# Supplementary Note: Sequential Mutation of a Nanobody Against a Mycobacterial Carrier Domain-Containing Protein

The target is the carrier domain-containing protein from Mycobacterium sp. shizuoka-1. Both chains are numbered sequentially from their first residue.

Target sequence: MGTVDEKMNAAIRSALRLDSSVDLTTLEYHESPGWDSVGHMALVAALELEFDCMLDTDEILEMNSYARITSIMAGHV

Starting nanobody sequence: QVQLVEYGGGSVQAGGYLRLSCVASGSTSGILGYGWYRQAPGKERELVASIVLLDFTLYADSVKGRFTISRDNAKNTVYLQMNSLKPEDTAVYYCAAVALLGTIQKYWGQGTQVTVSS

Computed backbone of the complex, before any changes:
Amino acid sequence: MGTVDEKMNAAIRSALRLDSSVDLTTLEYHESPGWDSVGHMALVAALELEFDCMLDTDEILEMNSYARITSIMAGHV
Amino acid sequence: QVQLVEYGGGSVQAGGYLRLSCVASGSTSGILGYGWYRQAPGKERELVASIVLLDFTLYADSVKGRFTISRDNAKNTVYLQMNSLKPEDTAVYYCAAVALLGTIQKYWGQGTQVTVSS
């Protein structure tokens, strides 16, 4: 796990209010506690701040699981 | 539609402290989070600290334990308390905000210089 994954995971845990006991790899939008539409906007803001980037509308809409977050953010390193 | 203005920069000796503030105006009700970034001459801009929603904070490793980000929602202001300053903290510090105004938008202040002499 690289430094990029550490920043990403910290942003996810912060935005969705998840402690260390939660396995992030299982997260799904609207299935995981805290990942509703409000949590999603917080997640986008946290990621944009941590990666100093702007996510486009397609990326924001497609970002619905941990694997998708990982894939999308890999393009913003 | 969101304007950000940084205050509180200046010169200080190593070991000193400064408090930066960033005042947001305009369509501020849509702001989701703020970040403080810094850029030294010839270097890439880096995130120093961020605060999302009310109090979800993250810090760069180089400033953990020395810097604190906070916000005052009534004043639409975000702060960066910088303690135990080092010469390597010398940079222009920028405030940024991420806001939902139809779509997700990012806004930047003009920057404020922080100089730490040894």

Nothing here was tested at the bench: the structures and every effect on binding are computed.

## Round 1: F56S

Phe56 lies in CDR2 of the binder, where its aromatic ring rests against target residues Ser14, Ala15 and Arg17. The mutation replaces it with a much smaller, polar serine.

Introducing F56S into the binder greatly increases its predicted affinity for the target, and the mutant becomes the parent sequence.

The side chain of Ser56 now hydrogen-bonds to the backbone of target Ser14. Nearby in CDR2, Leu53 gains contact with Met41, Leu54 gains contact with Arg17, and the backbone of binder Thr57 hydrogen-bonds to Ser14. Leu32 loses its contact with Ala45. A likely reason is that a small polar side chain suits this spot better than a bulky aromatic one.

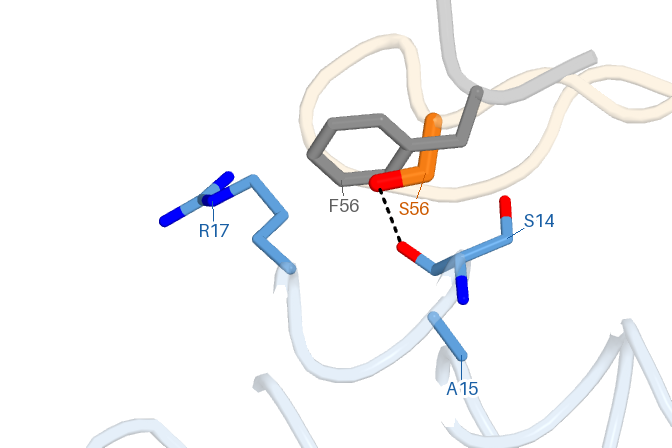
Close-up of F56S, with the old side chain in gray, the new one in orange and target residues Ser14, Ala15 and Arg17 in blue. These views use one predicted model apiece and draw its polar contacts as dashes; some don't hold up in repeat predictions, and the text doesn't count them.

## Round 2: L54I + Q105L

Leu54, in CDR2, contacts target residues Arg17 and Val38. Gln105, in CDR3, only grazes Met54. The first mutation reshapes a hydrophobic side chain; the second turns a polar one hydrophobic.

Our model estimates that L54I + Q105L does not appreciably change binding, so the parent sequence is kept.

Ile54 makes only light contact with Arg17, and Leu105 touches Met54 as lightly as glutamine did. Around them, binder Asp55 gains a salt bridge with Arg17, while Leu53 loses Met41 and the Thr57 backbone loses its hydrogen bond to Ser14. These gains and losses may roughly offset each other.

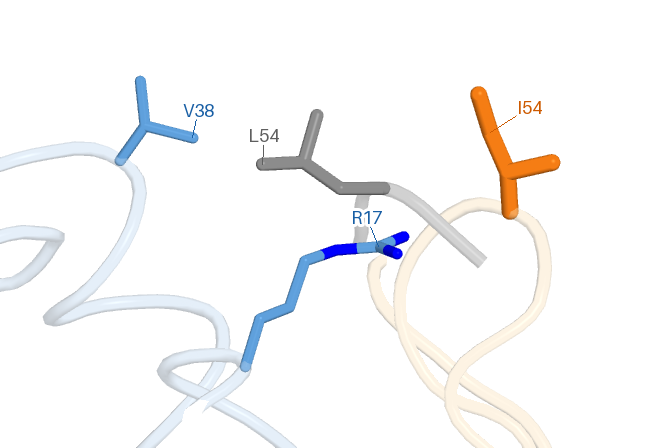
Close-up of L54I beside target residues Arg17 and Val38.

## Round 3: Y34I + K106N

Tyr34, in CDR1, touches target Leu49 only lightly. Lys106, in CDR3, does much more: it forms a salt bridge with Asp52, hydrogen-bonds to the backbones of Glu48 and Cys53, and lies against Met54. The pair replaces an aromatic residue with an aliphatic one, and a long charged residue with a short neutral one.

Under the Y34I + K106N variant, interaction with the target is predicted to be strongly disfavoured. The parent sequence stands.

The model cannot place this variant on the target with confidence, so there are no new contacts to read. Asparagine has no positive charge with which to keep the salt bridge to Asp52, which is a plausible cause, but the loss of Tyr34 may contribute and the two are not separated.

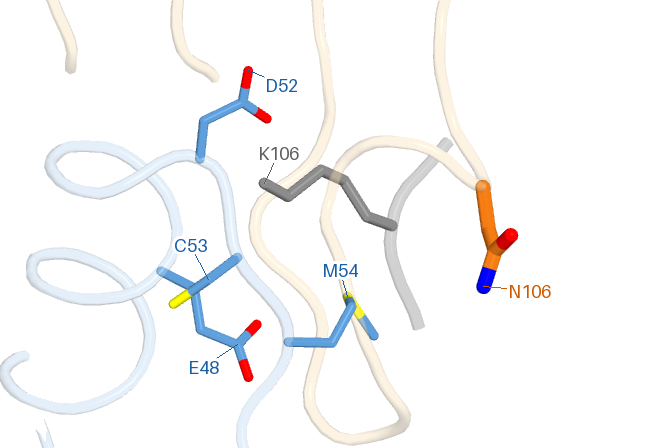
Close-up of K106N, laid onto the earlier design's pose, with target residues Glu48, Asp52, Cys53 and Met54.

## Round 4: V52D + T103S

Val52, in CDR2, sits against three target helix alanines, Ala42, Ala45 and Ala46. Thr103, in CDR3, lightly touches the target's own Thr57. Here valine becomes a charged aspartate and threonine a slightly smaller serine.

Computationally, the binder carrying V52D + T103S binds far less favorably than the parent sequence, which is retained.

No reliable placement emerges for the mutant. The probable reason is that a negative charge is poorly suited to a surface of alanine side chains, although the change at 103 is present too.

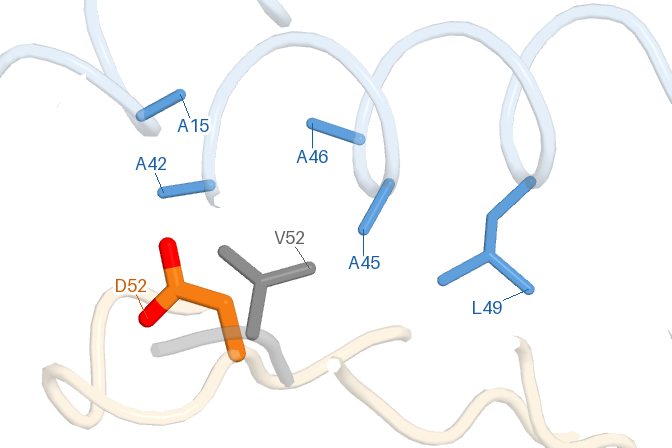
Close-up of V52D, laid onto the earlier design's pose, with target residues Ala15, Ala42, Ala45, Ala46 and Leu49.

## Round 5: L32Y + L54E

Leu32, in CDR1, contacts target Met41, and Leu54 contacts Arg17 and Val38. The mutations put an aromatic residue at 32 and a negatively charged one at 54.

Introducing L32Y + L54E into the binder leaves its predicted affinity for the target about the same. The parent sequence does not change.

Tyr32 keeps the contact with Met41. Glu54 meets Arg17 only lightly despite the opposite charges; it is the neighboring Asp55 that gains a salt bridge with Arg17. Val52 also reaches Ala15, while Leu53 loses Met41 and the Thr57 backbone loses its bond to Ser14. Methionine can plausibly accept either an aliphatic or an aromatic partner, which fits the result at 32.

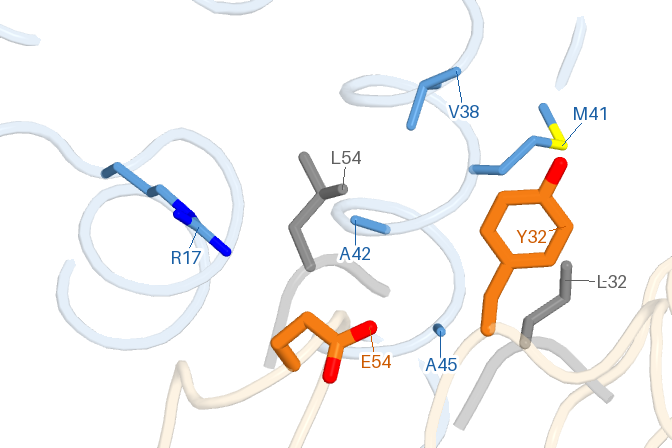
Close-up of L32Y + L54E with target residues Arg17, Val38, Met41, Ala42 and Ala45.

## Round 6: V52F + S56F

Both positions are in CDR2. Val52 rests on Ala42, Ala45 and Ala46, and the Ser56 side chain hydrogen-bonds to the backbone of Ser14. Each is replaced by a large aromatic phenylalanine, which at 56 restores the residue of the starting sequence.

Our model estimates that V52F + S56F severely diminishes binding, and the parent sequence is carried on.

The variant has no dependable position on the target. Phe56 is already predicted to be much weaker than Ser56 on its own, so at least part of the loss probably comes from there. The added bulk at 52 may worsen it, but this pair cannot show how much.

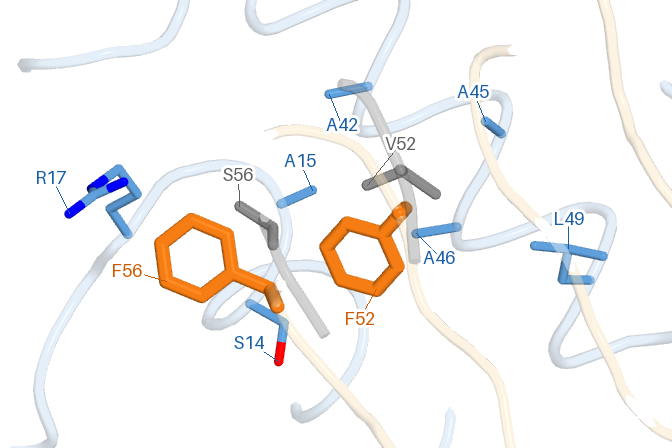
Close-up of V52F + S56F with target residues Ser14, Ala15, Arg17, Ala42, Ala45, Ala46 and Leu49.

## Round 7: L53I + T103S

Leu53, in CDR2, contacts target Met41 and Ala42, and Thr103 lightly touches the target's Thr57. Both mutations are conservative: one aliphatic residue for another, and one small hydroxyl residue for another.

Under the L53I + T103S variant, interaction with the target is predicted to be essentially unaffected. The parent sequence remains in place.

Ile53 holds on to both Met41 and Ala42, whereas Ser103 has no lasting contact with the target. Leucine and isoleucine are similar in size and equally greasy, which probably explains why the exchange costs so little.

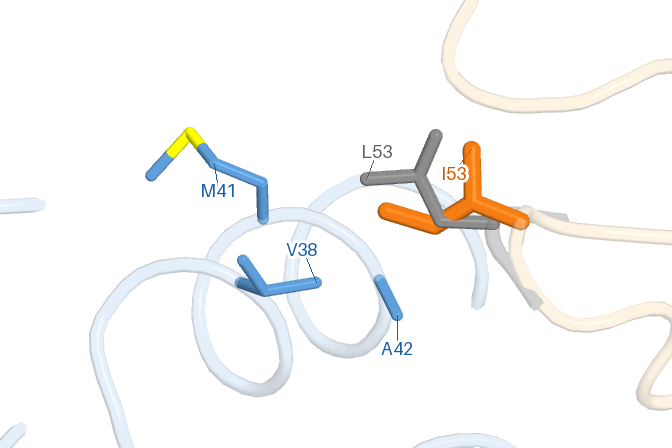
Close-up of L53I with target residues Val38, Met41 and Ala42.

## Round 8: L53K + Q105L

Leu53 is changed again, this time from a hydrophobic residue to a long, positively charged lysine, away from its contacts with Met41 and Ala42. Gln105, grazing Met54, becomes leucine.

Computationally, the binder carrying L53K + Q105L binds far less favorably than the parent sequence, which is kept.

The model finds no trustworthy pose for it. Lysine's charge has no obvious partner in Met41 or Ala42, and this is the likelier source of the loss, since Q105L also appears in a pair predicted to be neutral.

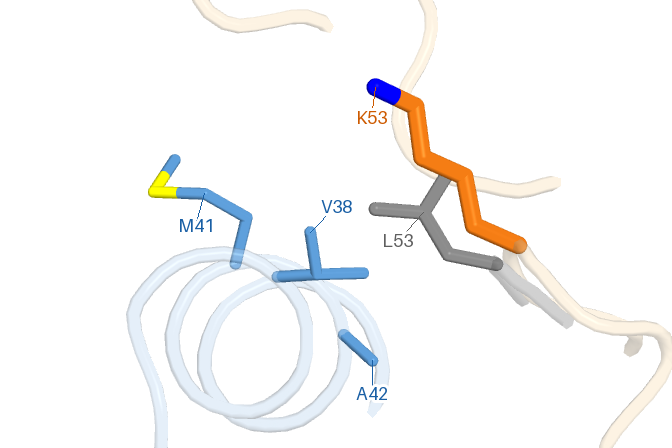
Close-up of L53K, laid onto the earlier design's pose, with target residues Val38, Met41 and Ala42.

## Round 9: L101T + T103S

Both residues are in CDR3, at the margin of the interface. Leu101 has no lasting contact with the target, and Thr103 only brushes the target's Thr57. The mutations make 101 polar and 103 slightly smaller.

Introducing L101T + T103S into the binder leaves its predicted affinity for the target about the same, so the parent sequence stays.

Neither Thr101 nor Ser103 forms a steady contact. With so little to lose at either position, a neutral result is unsurprising.

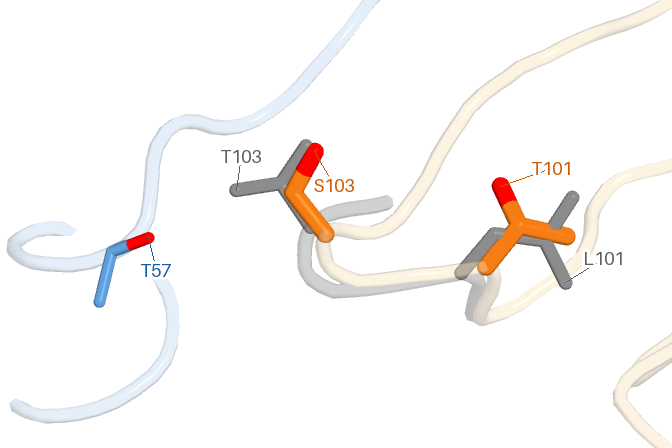
Close-up of L101T + T103S with target residue Thr57.

## Round 10: V52N + S56L

Val52 again lies on Ala42, Ala45 and Ala46, and Ser56 again bonds to the Ser14 backbone. This pair swaps their characters: position 52 becomes polar and position 56 becomes hydrophobic.

Our model estimates that V52N + S56L severely diminishes binding. The parent sequence holds.

Once more, the complex cannot be modelled with confidence. Asparagine gives up valine's hydrophobic surface against the alanines, and leucine cannot form serine's side-chain hydrogen bond. Either loss could be responsible, and the pair does not tell them apart.

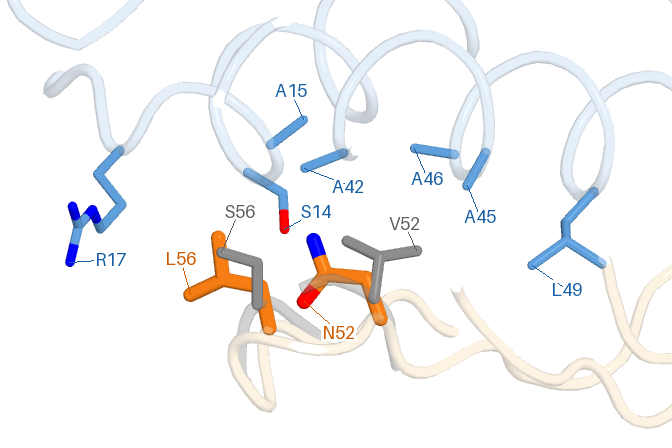
Close-up of V52N + S56L with target residues Ser14, Ala15, Arg17, Ala42, Ala45, Ala46 and Leu49.

## Round 11: L54N + I104R

Leu54 contacts Arg17 and Val38 from CDR2. Ile104, in CDR3, lies against target Ile60. The mutations introduce a polar amide at 54 and a long positive charge at 104.

Under the L54N + I104R variant, interaction with the target is predicted to be favoured, and this pair joins the parent sequence.

Asn54 hydrogen-bonds through its side chain to the backbone of Ala15 and through its own backbone to Arg17. Arg104 forms a salt bridge with Glu48, hydrogen-bonds to the backbone of Leu55, and contacts Met54 and Ile60. In exchange, Lys106 loses its bonds to the Glu48 and Cys53 backbones. The opposite charges of Arg104 and Glu48 offer a reasonable explanation, but Asn54 may share the credit.

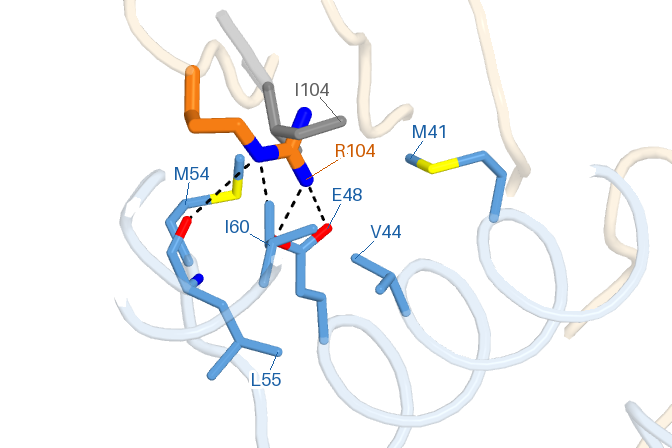
Close-up of I104R with target residues Met41, Val44, Glu48, Met54, Leu55 and Ile60.

## Round 12: N54D + S56W

Asn54 now bonds to the Ala15 backbone and, through its own backbone, to Arg17, while Ser56 bonds to the Ser14 backbone. The mutations give 54 a negative charge and 56 a very large aromatic ring.

Computationally, the binder carrying N54D + S56W binds far less favorably than the parent sequence, which is not replaced.

Asp54 has no steady contact with the target. Trp56 lies against Ser14 and Arg17, but the hydrogen bond from Ser56 is gone, and Leu53 loses Met41. The lost hydrogen bonds and the bulk of tryptophan may both matter; their shares are unknown.

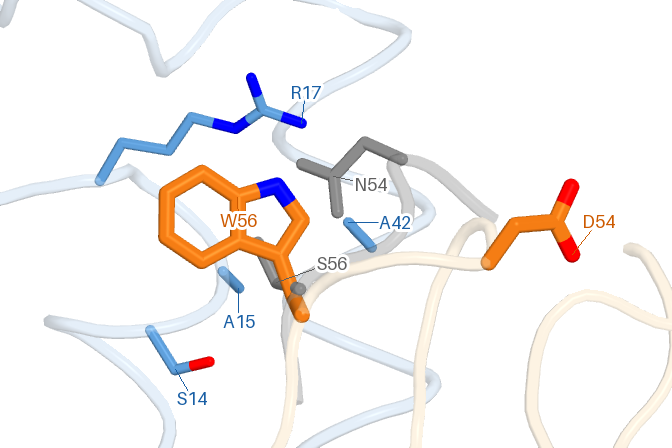
Close-up of N54D + S56W with target residues Ser14, Ala15, Arg17 and Ala42.

## Round 13: Q105K

Gln105, in CDR3, makes only slight contact with target Met54. Lysine is similarly long but carries a positive charge.

Introducing Q105K into the binder leaves its predicted affinity for the target about the same, and the parent sequence is unchanged.

Lys105 touches Met54 just as lightly. The charge finds no partner here, and a residue with so little contact probably has little influence.

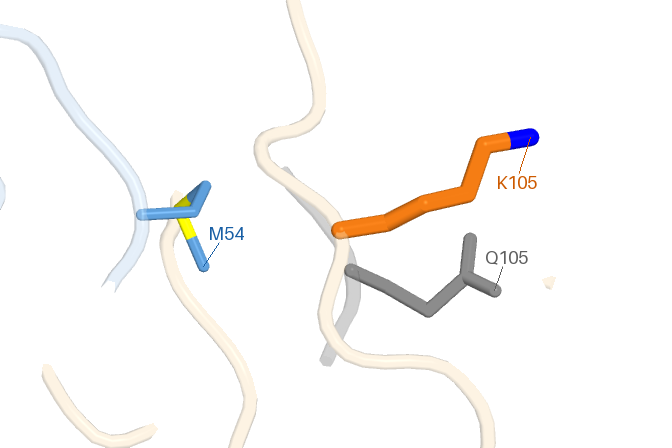
Close-up of Q105K with target residue Met54.

## Round 14: S50G + L101D

Ser50, at the start of CDR2, contacts target Leu49. Leu101, in CDR3, has no lasting contact. The first mutation removes a side chain, and the second replaces a hydrophobic residue with a negatively charged one.

Our model estimates that S50G + L101D boosts binding, and both mutations enter the parent sequence.

Gly50 touches Leu49 only faintly, and Asp101 still has no steady contact. Elsewhere, Leu58 gains Ala46 but loses Ala10 and Ser14, Val98 loses Leu49, and Lys106 regains its bond to the Glu48 backbone. These mixed changes do not clearly explain the gain, nor do they show which mutation provides it.

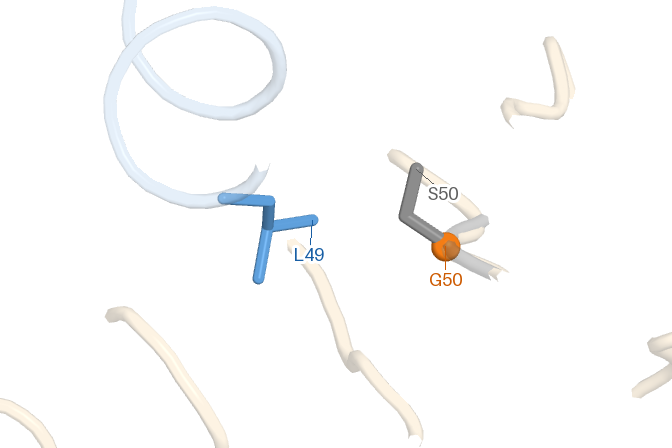
Close-up of S50G with target residue Leu49.

## Round 15: L53R + S56Y

Leu53 contacts Met41 and Ala42. Ser56 hydrogen-bonds to the Ser14 backbone and also to Arg17. The mutations bring a long positive charge to 53 and an aromatic ring to 56.

Under the L53R + S56Y variant, interaction with the target is predicted to be strongly disfavoured. The parent sequence survives.

Arg53 keeps Ala42 and bonds to the Ala15 backbone, but its charge lies close to the like charge of target Arg17. Tyr56 contacts Ser14 and Ala46 without serine's hydrogen bonds, and Asn54 loses its bond to Ala15. Repulsion between the two arginines is a likely contributor, alongside the bulkier residue at 56.

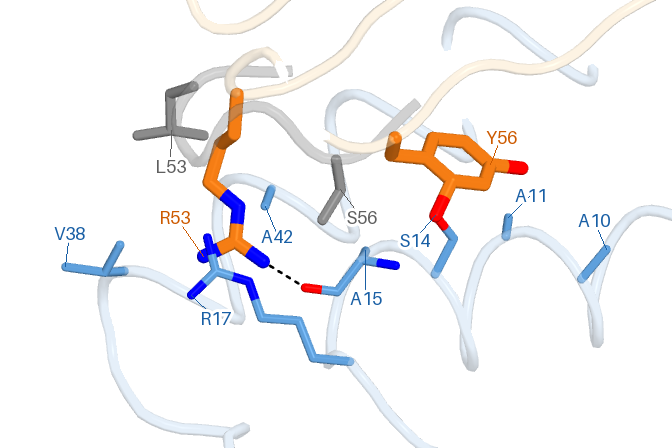
Close-up of L53R + S56Y with target residues Ala10, Ala11, Ser14, Ala15, Arg17, Val38 and Ala42.

## Round 16: S56P

Ser56 is changed alone, from its hydrogen bonds with the Ser14 backbone and Arg17 to proline, which is compact but has no side-chain group for hydrogen bonding.

Computationally, the binder carrying S56P binds comparably to the parent sequence, which is left as it is.

Pro56 rests against Ser14, Ala15 and Arg17, while Asn54 loses its bond to the Ala15 backbone. The new nonpolar contacts may make up for the missing hydrogen bonds.

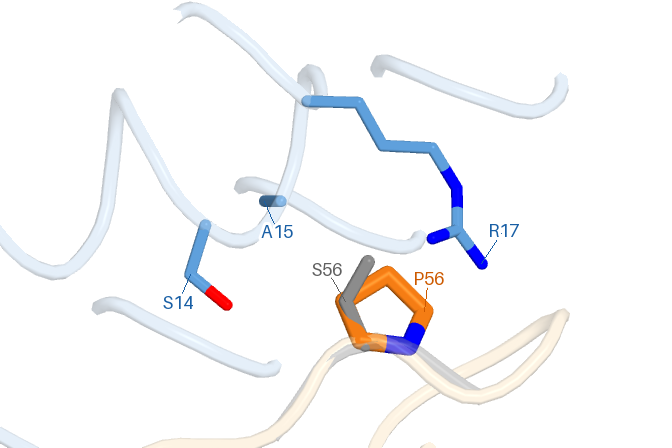
Close-up of S56P with target residues Ser14, Ala15 and Arg17.

## Final sequence

The best design is the parent sequence established in Round 14. It differs from the start by S50G, L54N, F56S, L101D and I104R, and its predicted binding is far stronger.

Final nanobody sequence: QVQLVEYGGGSVQAGGYLRLSCVASGSTSGILGYGWYRQAPGKERELVAGIVLNDSTLYADSVKGRFTISRDNAKNTVYLQMNSLKPEDTAVYYCAAVALDGTRQKYWGQGTQVTVSS

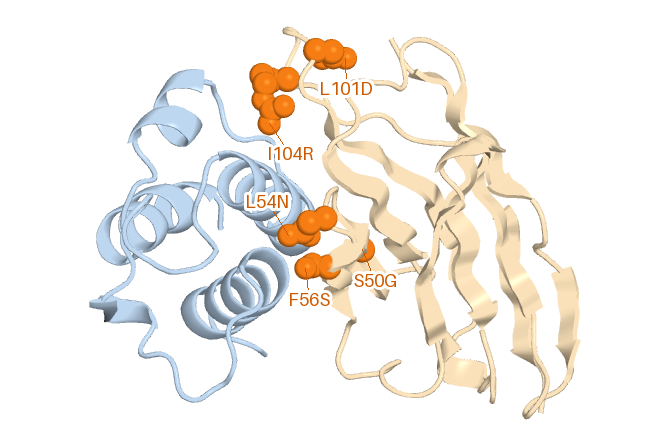
The whole final complex, with the target in pale blue, the binder in pale orange and the side chains that differ from the start as orange spheres.

## What this target wants from a binder

The predictions favor a hydrophobic center flanked by well-matched polar and charged contacts. At the center, positions 52 and 53 face Met41 and the helix alanines. Valine is the best residue seen at 52; aspartate, asparagine and phenylalanine all occur in much weaker variants, though always with a second mutation. At 53, leucine or isoleucine serves, while both variants with a positive charge there fare badly, again in pairs.

Position 56, near Ser14 and Arg17, favors a compact residue. Serine clearly outperforms phenylalanine when tested alone, and proline matches serine, so the hydrogen bond is helpful but not essential. Leucine, tryptophan and tyrosine appear only in much weaker pairs. Position 54 is more permissive: isoleucine and glutamate occur in neutral pairs, asparagine in an improved one, and aspartate in a poor one.

On the CDR3 side, the target's acidic residues favor positive charge. Lys106 pairs with Asp52 and Arg104 with Glu48, although neither effect is isolated from a partner mutation. Framework residues Tyr37, Arg45 and Leu47 also contact the target around Leu49, Glu50 and Asp52, but they are never varied, so their importance is only inferred.

Positions 103 and 105 have little contact and appear to matter little. Glycine at 50 and aspartate at 101 are worth keeping together, since their joint benefit is predicted but unexplained. Above all, the predictions advise against charge at 52 or 53 and against large side chains at 56.